Client: The target is a Zn(2+)-responsive transcriptional regulator from Alteromonadaceae.

Target sequence: MKKPSILKIGELARQAGVSVDTIRFYENKGLLSASKRSATGYRLFGEDDVTRLLFIARAKQVGFTLDEITELLDLKLHPDEHTCQEVKQRTQVKLDKVSQKIAELERIRRSLAKLHEACGGGTQSAQHCSILQLLESDDLL

Starting nanobody: QLQLVESGGGLVQAGGSMRLSCAASRNIQMGSMGWHRQAPGKQRELVAKIFAYMTSYADSVKGRFTISRDNTKNTVYLQMNSLKVEDTAVYYCAAKGFFSGGSYWGQGTQVTVSS

Predicted complex (target, then binder):
Amino acid sequence: MKKPSILKIGELARQAGVSVDTIRFYENKGLLSASKRSATGYRLFGEDDVTRLLFIARAKQVGFTLDEITELLDLKLHPDEHTCQEVKQRTQVKLDKVSQKIAELERIRRSLAKLHEACGGGTQSAQHCSILQLLESDDLL
Amino acid sequence: QLQLVESGGGLVQAGGSMRLSCAASRNIQMGSMGWHRQAPGKQRELVAKIFAYMTSYADSVKGRFTISRDNTKNTVYLQMNSLKVEDTAVYYCAAKGFFSGGSYWGQGTQVTVSS
């Protein structure tokens, strides 16, 4: 059973899990547009607005920038002019960027593990902590 | 039903300027609008497109043509500067909605650039 097809901006925000300010920002960018106004002048949004907002929100959660999301939406609008391979290439670029960040975080994790292993813990004063001493030194890996 | 009406075409001398307008009969929510052209004996080609805040142009018109949109009037404009004889064509406004599968086309407006 479908949800009601007409929503005020606050209801749209709640359904999409974003702030009202985020919705206004997307309107200013031309990515959303209210289809109607209520008798009292409030913006009203329909089912298509919810679907597009959820698309944007999901793509941001995966790590796409707004520029990248706008490009994806443009490809979707012109399916006869574009191929699935073009979309896949865009996700490959994003995957490569994410893979690079994972590698960076893995290097950080290894460094932190070395710091963690430098000290046996216990009840001694933090002044004598090997971890803190290593962070003060030039020998930290 | 979405209707697109072009205006602003006509005759202009080479080096001159002209602005085309395309009024949509209603808001094309989350869609794109643009201009195509077809010169005699040639295939219709994309000239300029606007979607959200992003624009794109055919290489042959970059730096000379500018597409813009007035969301309050559901109108898209094509400012054409430094016009050349080879810009002579019928210019068509086109629109595509995000969730509708269809493309919408205007009737076209003739632009003639004389030398």
């Amino acid at each position: 059973m479908k949800k009601p097809s007409i929503l005020k901006i606050g209801e749209l925000a709640r359904q999409a899990g974003v702030s009202v300010d985020t919705i206004r920002f997307y309107e200013n960018k031309g990515l959303l547009s209210a289809s109607k106004r209520s008798a009292t002048g409030y913006r009203l949004f329909g089912e298509d607005d919810v679907t597009r907002l959820l698309f944007i929100a999901r793509a941001k959660q995966v790590g796409f920038t707004l520029d990248e999301i706008t490009e994806l939406l443009d490809l979707k609008l012109h399916p006869d002019e574009h191929t699935c391979q073009e979309v896949k290439q865009r996700t490959q670029v994003k995957l490569d960027k994410v893979s690079q960040k994972i590698a960076e975080l893995e290097r950080i994790r290894r460094s932190l593990a070395k710091l963690h292993e430098a000290c046996g813990g216990g009840t001694q004063s933090a002044q004598h902590c090997s971890i803190l001493q290593l962070l003060e030194s030039d020998d930290l890996l | 039903q979405l209707q697109l009406v072009e205006s602003g075409g006509g005759l202009v001398q080479a080096g001159g300027s002209m602005r085309l307008s395309c009024a949509a009969s209603r808001n094309i929510q989350m869609g794109s609008m643009g201009w195509h052209r077809q010169a005699p004996g040639k295939q219709r080609e994309l000239v300029a497109k606007i979607f959200a805040y992003m624009t794109s142009y055919a290489d042959s018109v970059k730096g000379r043509f500018t597409i813009s949109r007035d969301n309050t009037k559901n109108t898209v404009y094509l400012q054409m500067n430094s016009l050349k004889v080879e810009d002579t064509a019928v210019y068509y406004c086109a629109a595509k909605g995000f969730f509708s599968g269809g493309s919408y086309w205007g009737q076209g407006t003739q632009v003639t650039v004389s030398s």

How does this design sit?

Consultant: All structures and binding outcomes here are predictions, not measurements. Numbering runs sequentially along each chain, without an antibody scheme.

In the binder's CDR1, M30 lies against target L32, D48, D49 and R52. In CDR2, F51 covers target T70, L73, D74 and L77, Y53 hydrogen-bonds to target K29, L66, D67 and T70, and K49 pairs with target D74. In CDR3, K96 meets target L77 and H78, and F98 rests on target R52, K76 and L77. This design is our first reference, the running best against which each mutant is judged.

Client: What does M30D+G97L do?

Consultant: Predicted affinity is higher, and this mutant becomes the reference. Binder D30 trades methionine's backbone hydrogen bond to target R52 for a salt bridge, despite the like charge of target D49 nearby. Binder L97, like the glycine, only grazes target L77. The salt bridge may explain the gain, but neither change appears alone here.

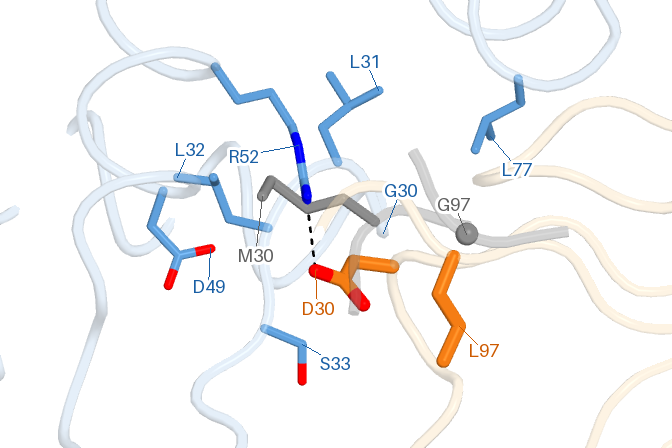
M30D+G97L near target D49, R52 and L77, with old side chains gray, new ones orange and target residues blue. Here and below, any dashes link polar atoms that lie close in one sampled model; the discussion ignores those that don't recur across predictions.

Client: And F51I?

Consultant: It is computed to be strongly unfavorable. Isoleucine keeps target T70, L73 and D74 but loses L31 and L77, suggesting that this pose needs the ring's reach to span those leucines. The reference stays.

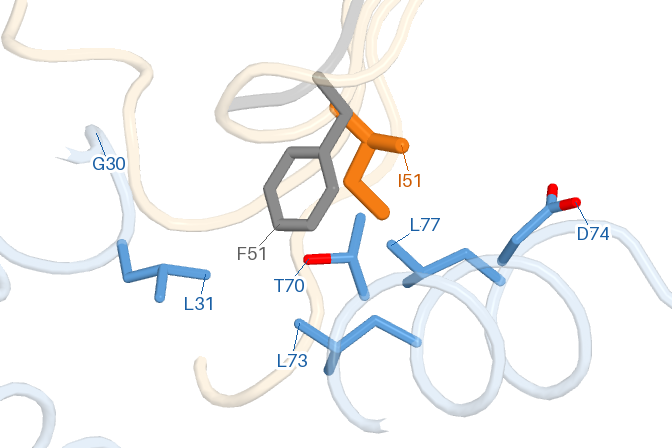
F51I among target L31, T70, L73, D74 and L77.

Client: What about A52G?

Consultant: Predicted affinity is essentially unchanged, so alanine stays. It rests against target G30 and L31, which glycine only brushes, so that small CDR2 contact seems to contribute little.

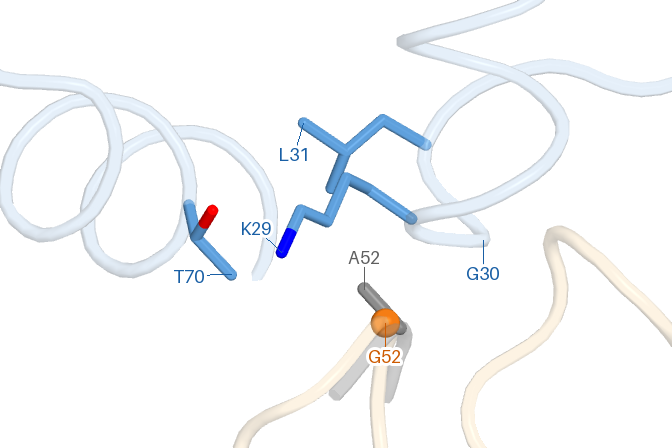
A52G beside target K29, G30 and L31.

Client: How does F51H fare?

Consultant: Predicted affinity is much lower, and the mutant cannot be placed reliably. Histidine is aromatic but smaller and more polar than phenylalanine, probably a poor match for target L31, L73 and L77.

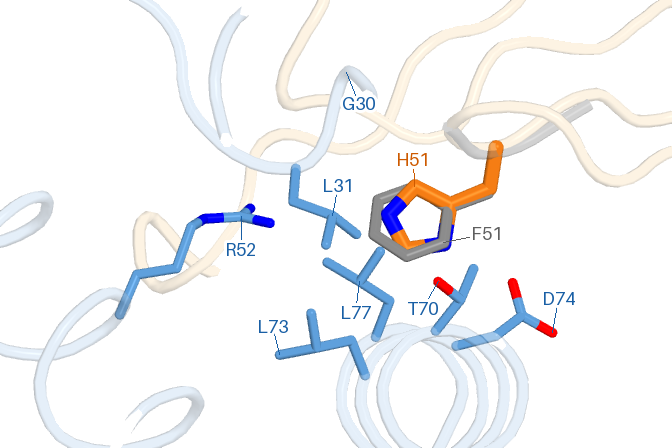
F51H with target L31, L73, D74 and L77.

Client: What happens with D30M+K96R?

Consultant: The pair is computed to be about neutral, leaving the reference in place. Binder R96 adds salt bridges to target D80 and E81. Binder M30 lies against target L31, L32, S33 and R52, but gives up the salt bridge to R52. A gain and a loss may be cancelling.

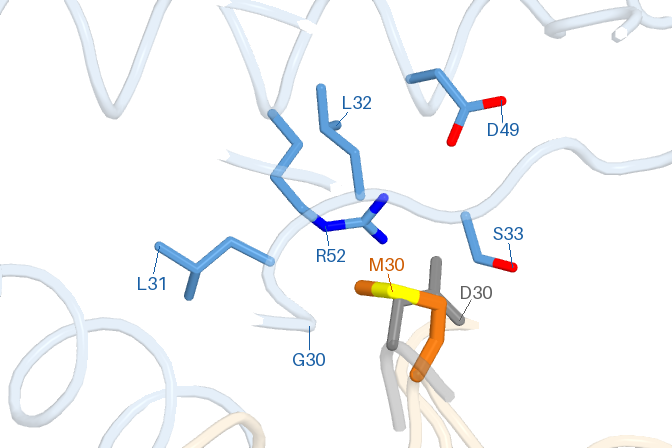
D30M near target L31, L32, S33 and R52.

Client: And K96R alone?

Consultant: This change is computed to be favorable and is carried forward. Arginine keeps lysine's contacts with target L77 and H78, hydrogen-bonds to the L77 backbone and bridges to target D80 and E81. Its broad, charged tip seems suited to this acidic patch. The comparison also suggests that D30M offsets the benefit in the previous mutant.

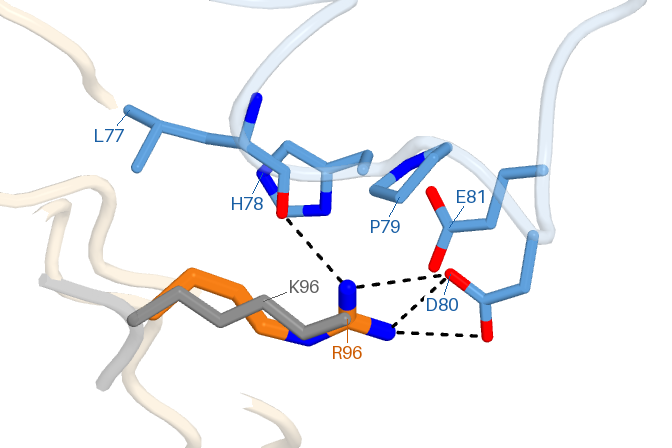
K96R beside target L77, H78, D80 and E81.

Client: What does F51I do on this reference?

Consultant: Predicted affinity is far lower, with no dependable pose to inspect. Losing the ring's spread from target L31 to L77 is again a plausible cause.

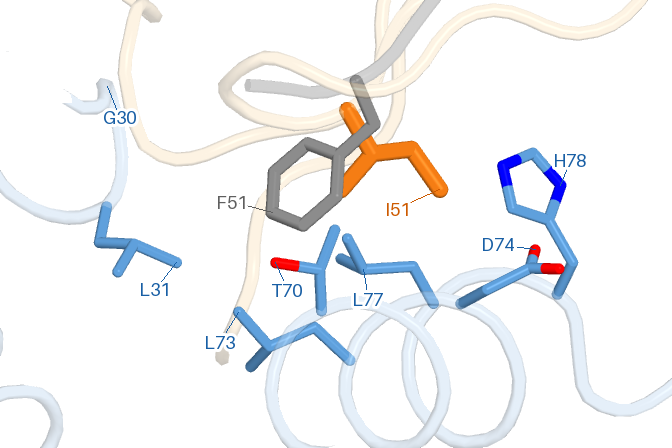
F51I near target L31, T70, L73 and L77.

Client: How about N27Y+D30M?

Consultant: That is computed to be strongly unfavorable. In CDR1, N27 hydrogen-bonds to target S33, whereas Y27 finds no stable partner. Binder M30 again exchanges the salt bridge to target R52 for packing. Losing both polar anchors probably loosens the loop, and the reference stands.

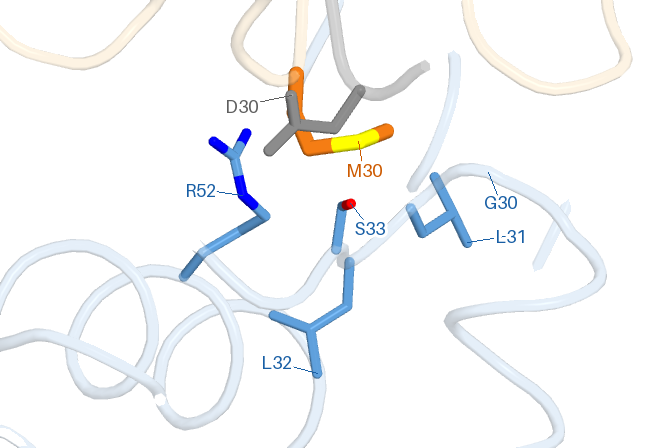
D30M with target G30, L31, L32, S33 and R52.

Client: What about D30F+Y53R+R96K?

Consultant: Predicted affinity is much lower, and no trustworthy pose emerges. The changes remove binder D30's salt bridge to target R52, the tyrosine that bonds with target D67 and T70, and the arginine that reaches target D80 and E81. Any of these could matter, and their shares cannot be separated.

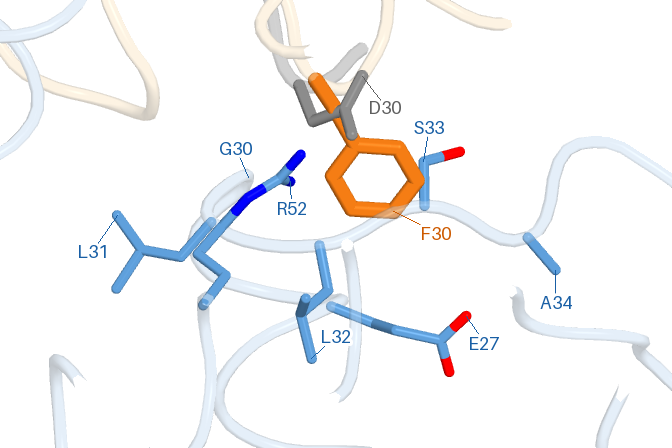
D30F laid onto the earlier design's pose, near target L31, L32, S33 and R52.

Client: And S32G+F98T?

Consultant: This mutant is computed to be highly unfavorable. Binder S32 hydrogen-bonds to target H78 and touches L77, while glycine hardly reaches either. Binder F98 covers target R52, L73 and L77, while the small, polar threonine meets only target D48. Binder D30 also loses its salt bridge. New hydrogen bonds elsewhere apparently fail to compensate.

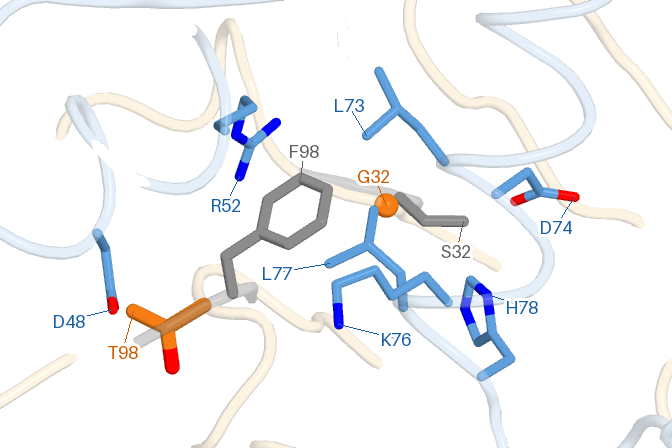
S32G+F98T among target D48, R52, L73, L77 and H78.

Client: What comes of Q29G+D30I+Y53L?

Consultant: Far lower predicted affinity, with the binder's placement uncertain. In the reference, binder Q29 bonds to the backbone of target E27, D30 pairs with target R52, and Y53 bonds to target D67 and T70. None of the replacements offers a polar side chain, which may explain the drop.

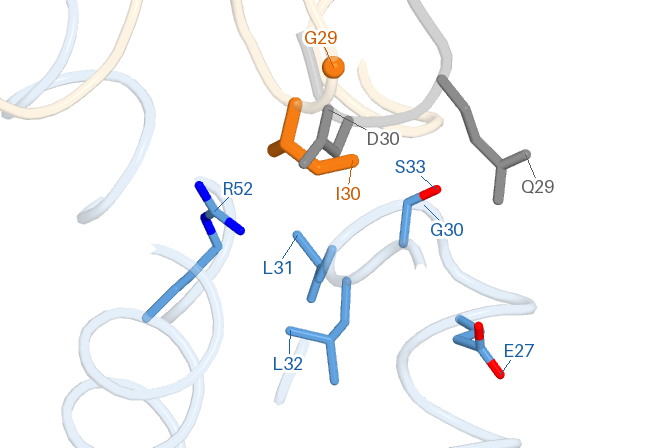
Q29G+D30I near target E27, L32, S33 and R52.

Client: What about N27Y+D30M+F51I?

Consultant: Predicted affinity is higher, and this becomes the reference, although N27Y+D30M and F51I are each computed to be strongly unfavorable on the same background.

CDR1 now sits differently. Binder Y27 replaces asparagine's bond to target S33 with one to the G30 backbone, and leans on target L32 and S33. Binder M30 gives up the salt bridge but reaches target I56 and L73 and pairs backbone to backbone with target L31. Binder Q29 shifts from target E27 to bond with S33 and R52. Binder I51 keeps phenylalanine's contacts except target L31.

A reasonable inference is that the smaller residue at 51 makes room for methionine to enter the hydrophobic patch, while methionine fills space that the ring leaves empty.

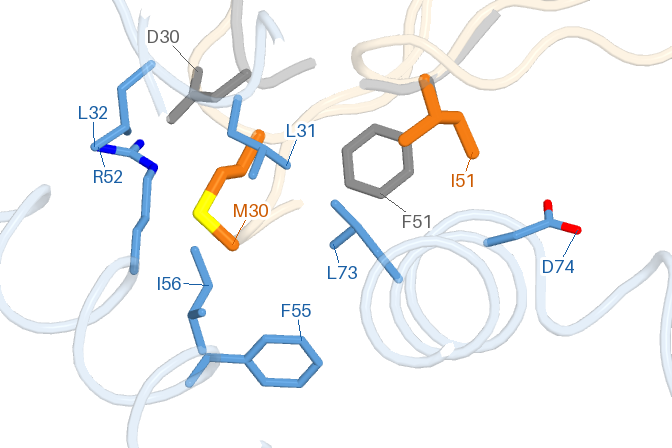
D30M+F51I, with the old binder laid onto the new pose, near target L31, R52, I56 and L73.

Client: How does Y27R+A52L+R96D compare?

Consultant: It is computed to be strongly unfavorable and yields no reliable pose. Aspartate at binder 96 would face target D80 with a like charge, leucine at 52 may crowd target L31, and arginine at 27 removes the ring lying on target L32 and S33. These are possible causes, none of them isolated.

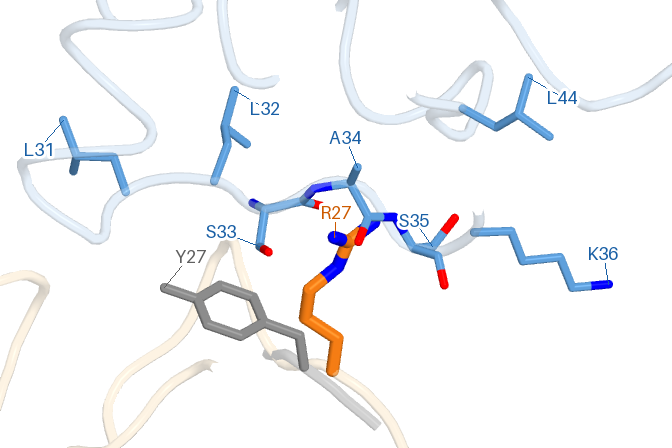
Y27R laid onto the earlier design's pose, beside target L31, L32, S33 and K36.

Client: And Q29A+I51L?

Consultant: Predicted affinity is much lower, and the new contacts are too uncertain to explain why. Alanine cannot reproduce binder Q29's side-chain bond to the target S33 backbone. Leucine branches differently from isoleucine and might fit less well against target L73 and L77.

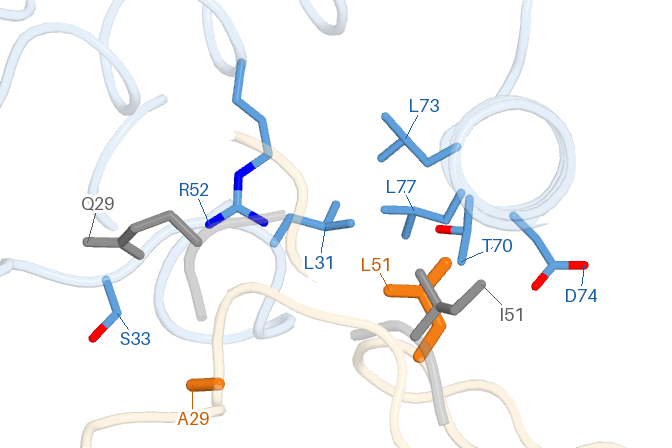
Q29A+I51L with target S33, R52, L73 and L77.

Client: What does M54R+R96M+F98Y do?

Consultant: The combination is computed to be very unfavorable, with no settled pose, so the reference holds. Methionine at binder 96 cannot form the salt bridge to target D80, and tyrosine at 98 may push a hydroxyl toward target F55 and L73. Arginine might seem suited to binder M54's place beside target E71 and D74, but its own effect is hidden here.

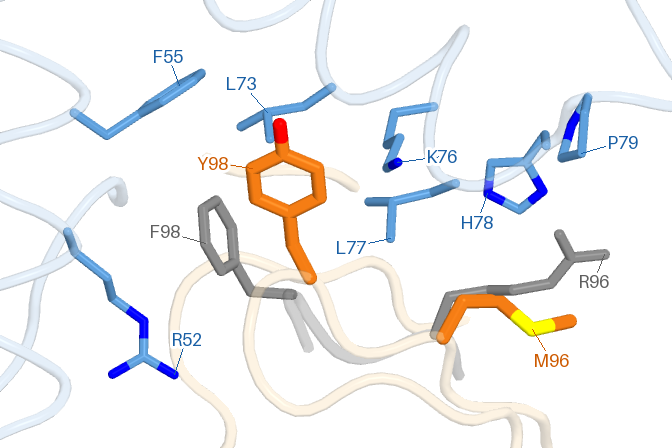
R96M+F98Y near target F55, L73, K76, L77 and H78.

Client: Which design is best overall?

Consultant: The N27Y+D30M+F51I mutant, with predicted affinity far higher than the start and a moderately confident modelled interface. Position 30 is methionine again, so it differs from the start by N27Y+F51I+K96R+G97L.

Its sequence: QLQLVESGGGLVQAGGSMRLSCAASRYIQMGSMGWHRQAPGKQRELVAKIIAYMTSYADSVKGRFTISRDNTKNTVYLQMNSLKVEDTAVYYCAARLFFSGGSYWGQGTQVTVSS

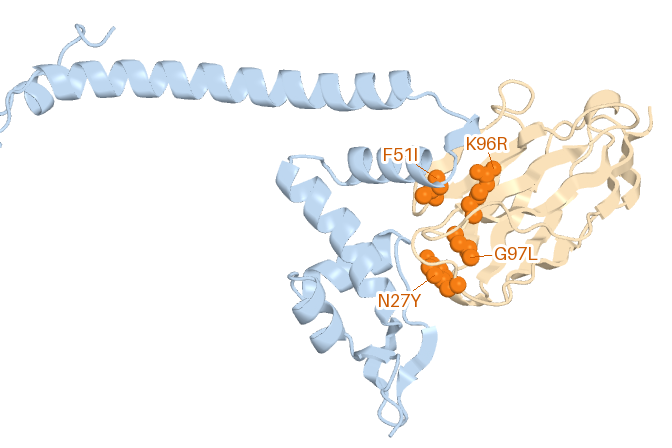
The whole final complex, with the target pale blue, the binder pale orange and side chains that differ from the start as orange spheres.

Client: What does this target want from a binder?

Consultant: The predictions favor hydrophobic coverage of target L31, I56, L73 and L77, with polar anchors around it. Binder positions 27, 30 and 51 work as a set: Y27, M30 and I51 do best together, N27, D30 and F51 are a workable alternative, and the partial swaps do worse. Arginine at binder 96, facing target D80, is the clearest individual gain.

The favored pose also uses binder Y53 for hydrogen bonds around target D67 and T70, F98 against target F55 and L73, K49 against target D74 and E81, and polar Q29 and S32 toward target S33 and H78. Support for these is less direct, coming from contacts or combined changes. Binder 52 tolerates alanine or glycine.

The predictions argue against histidine at binder 51 and, less directly, against losing the positive charge at 96 or replacing the aromatics at 53 and 98. They also favor judging neighboring changes together, since one that is costly alone can help when its partners change with it.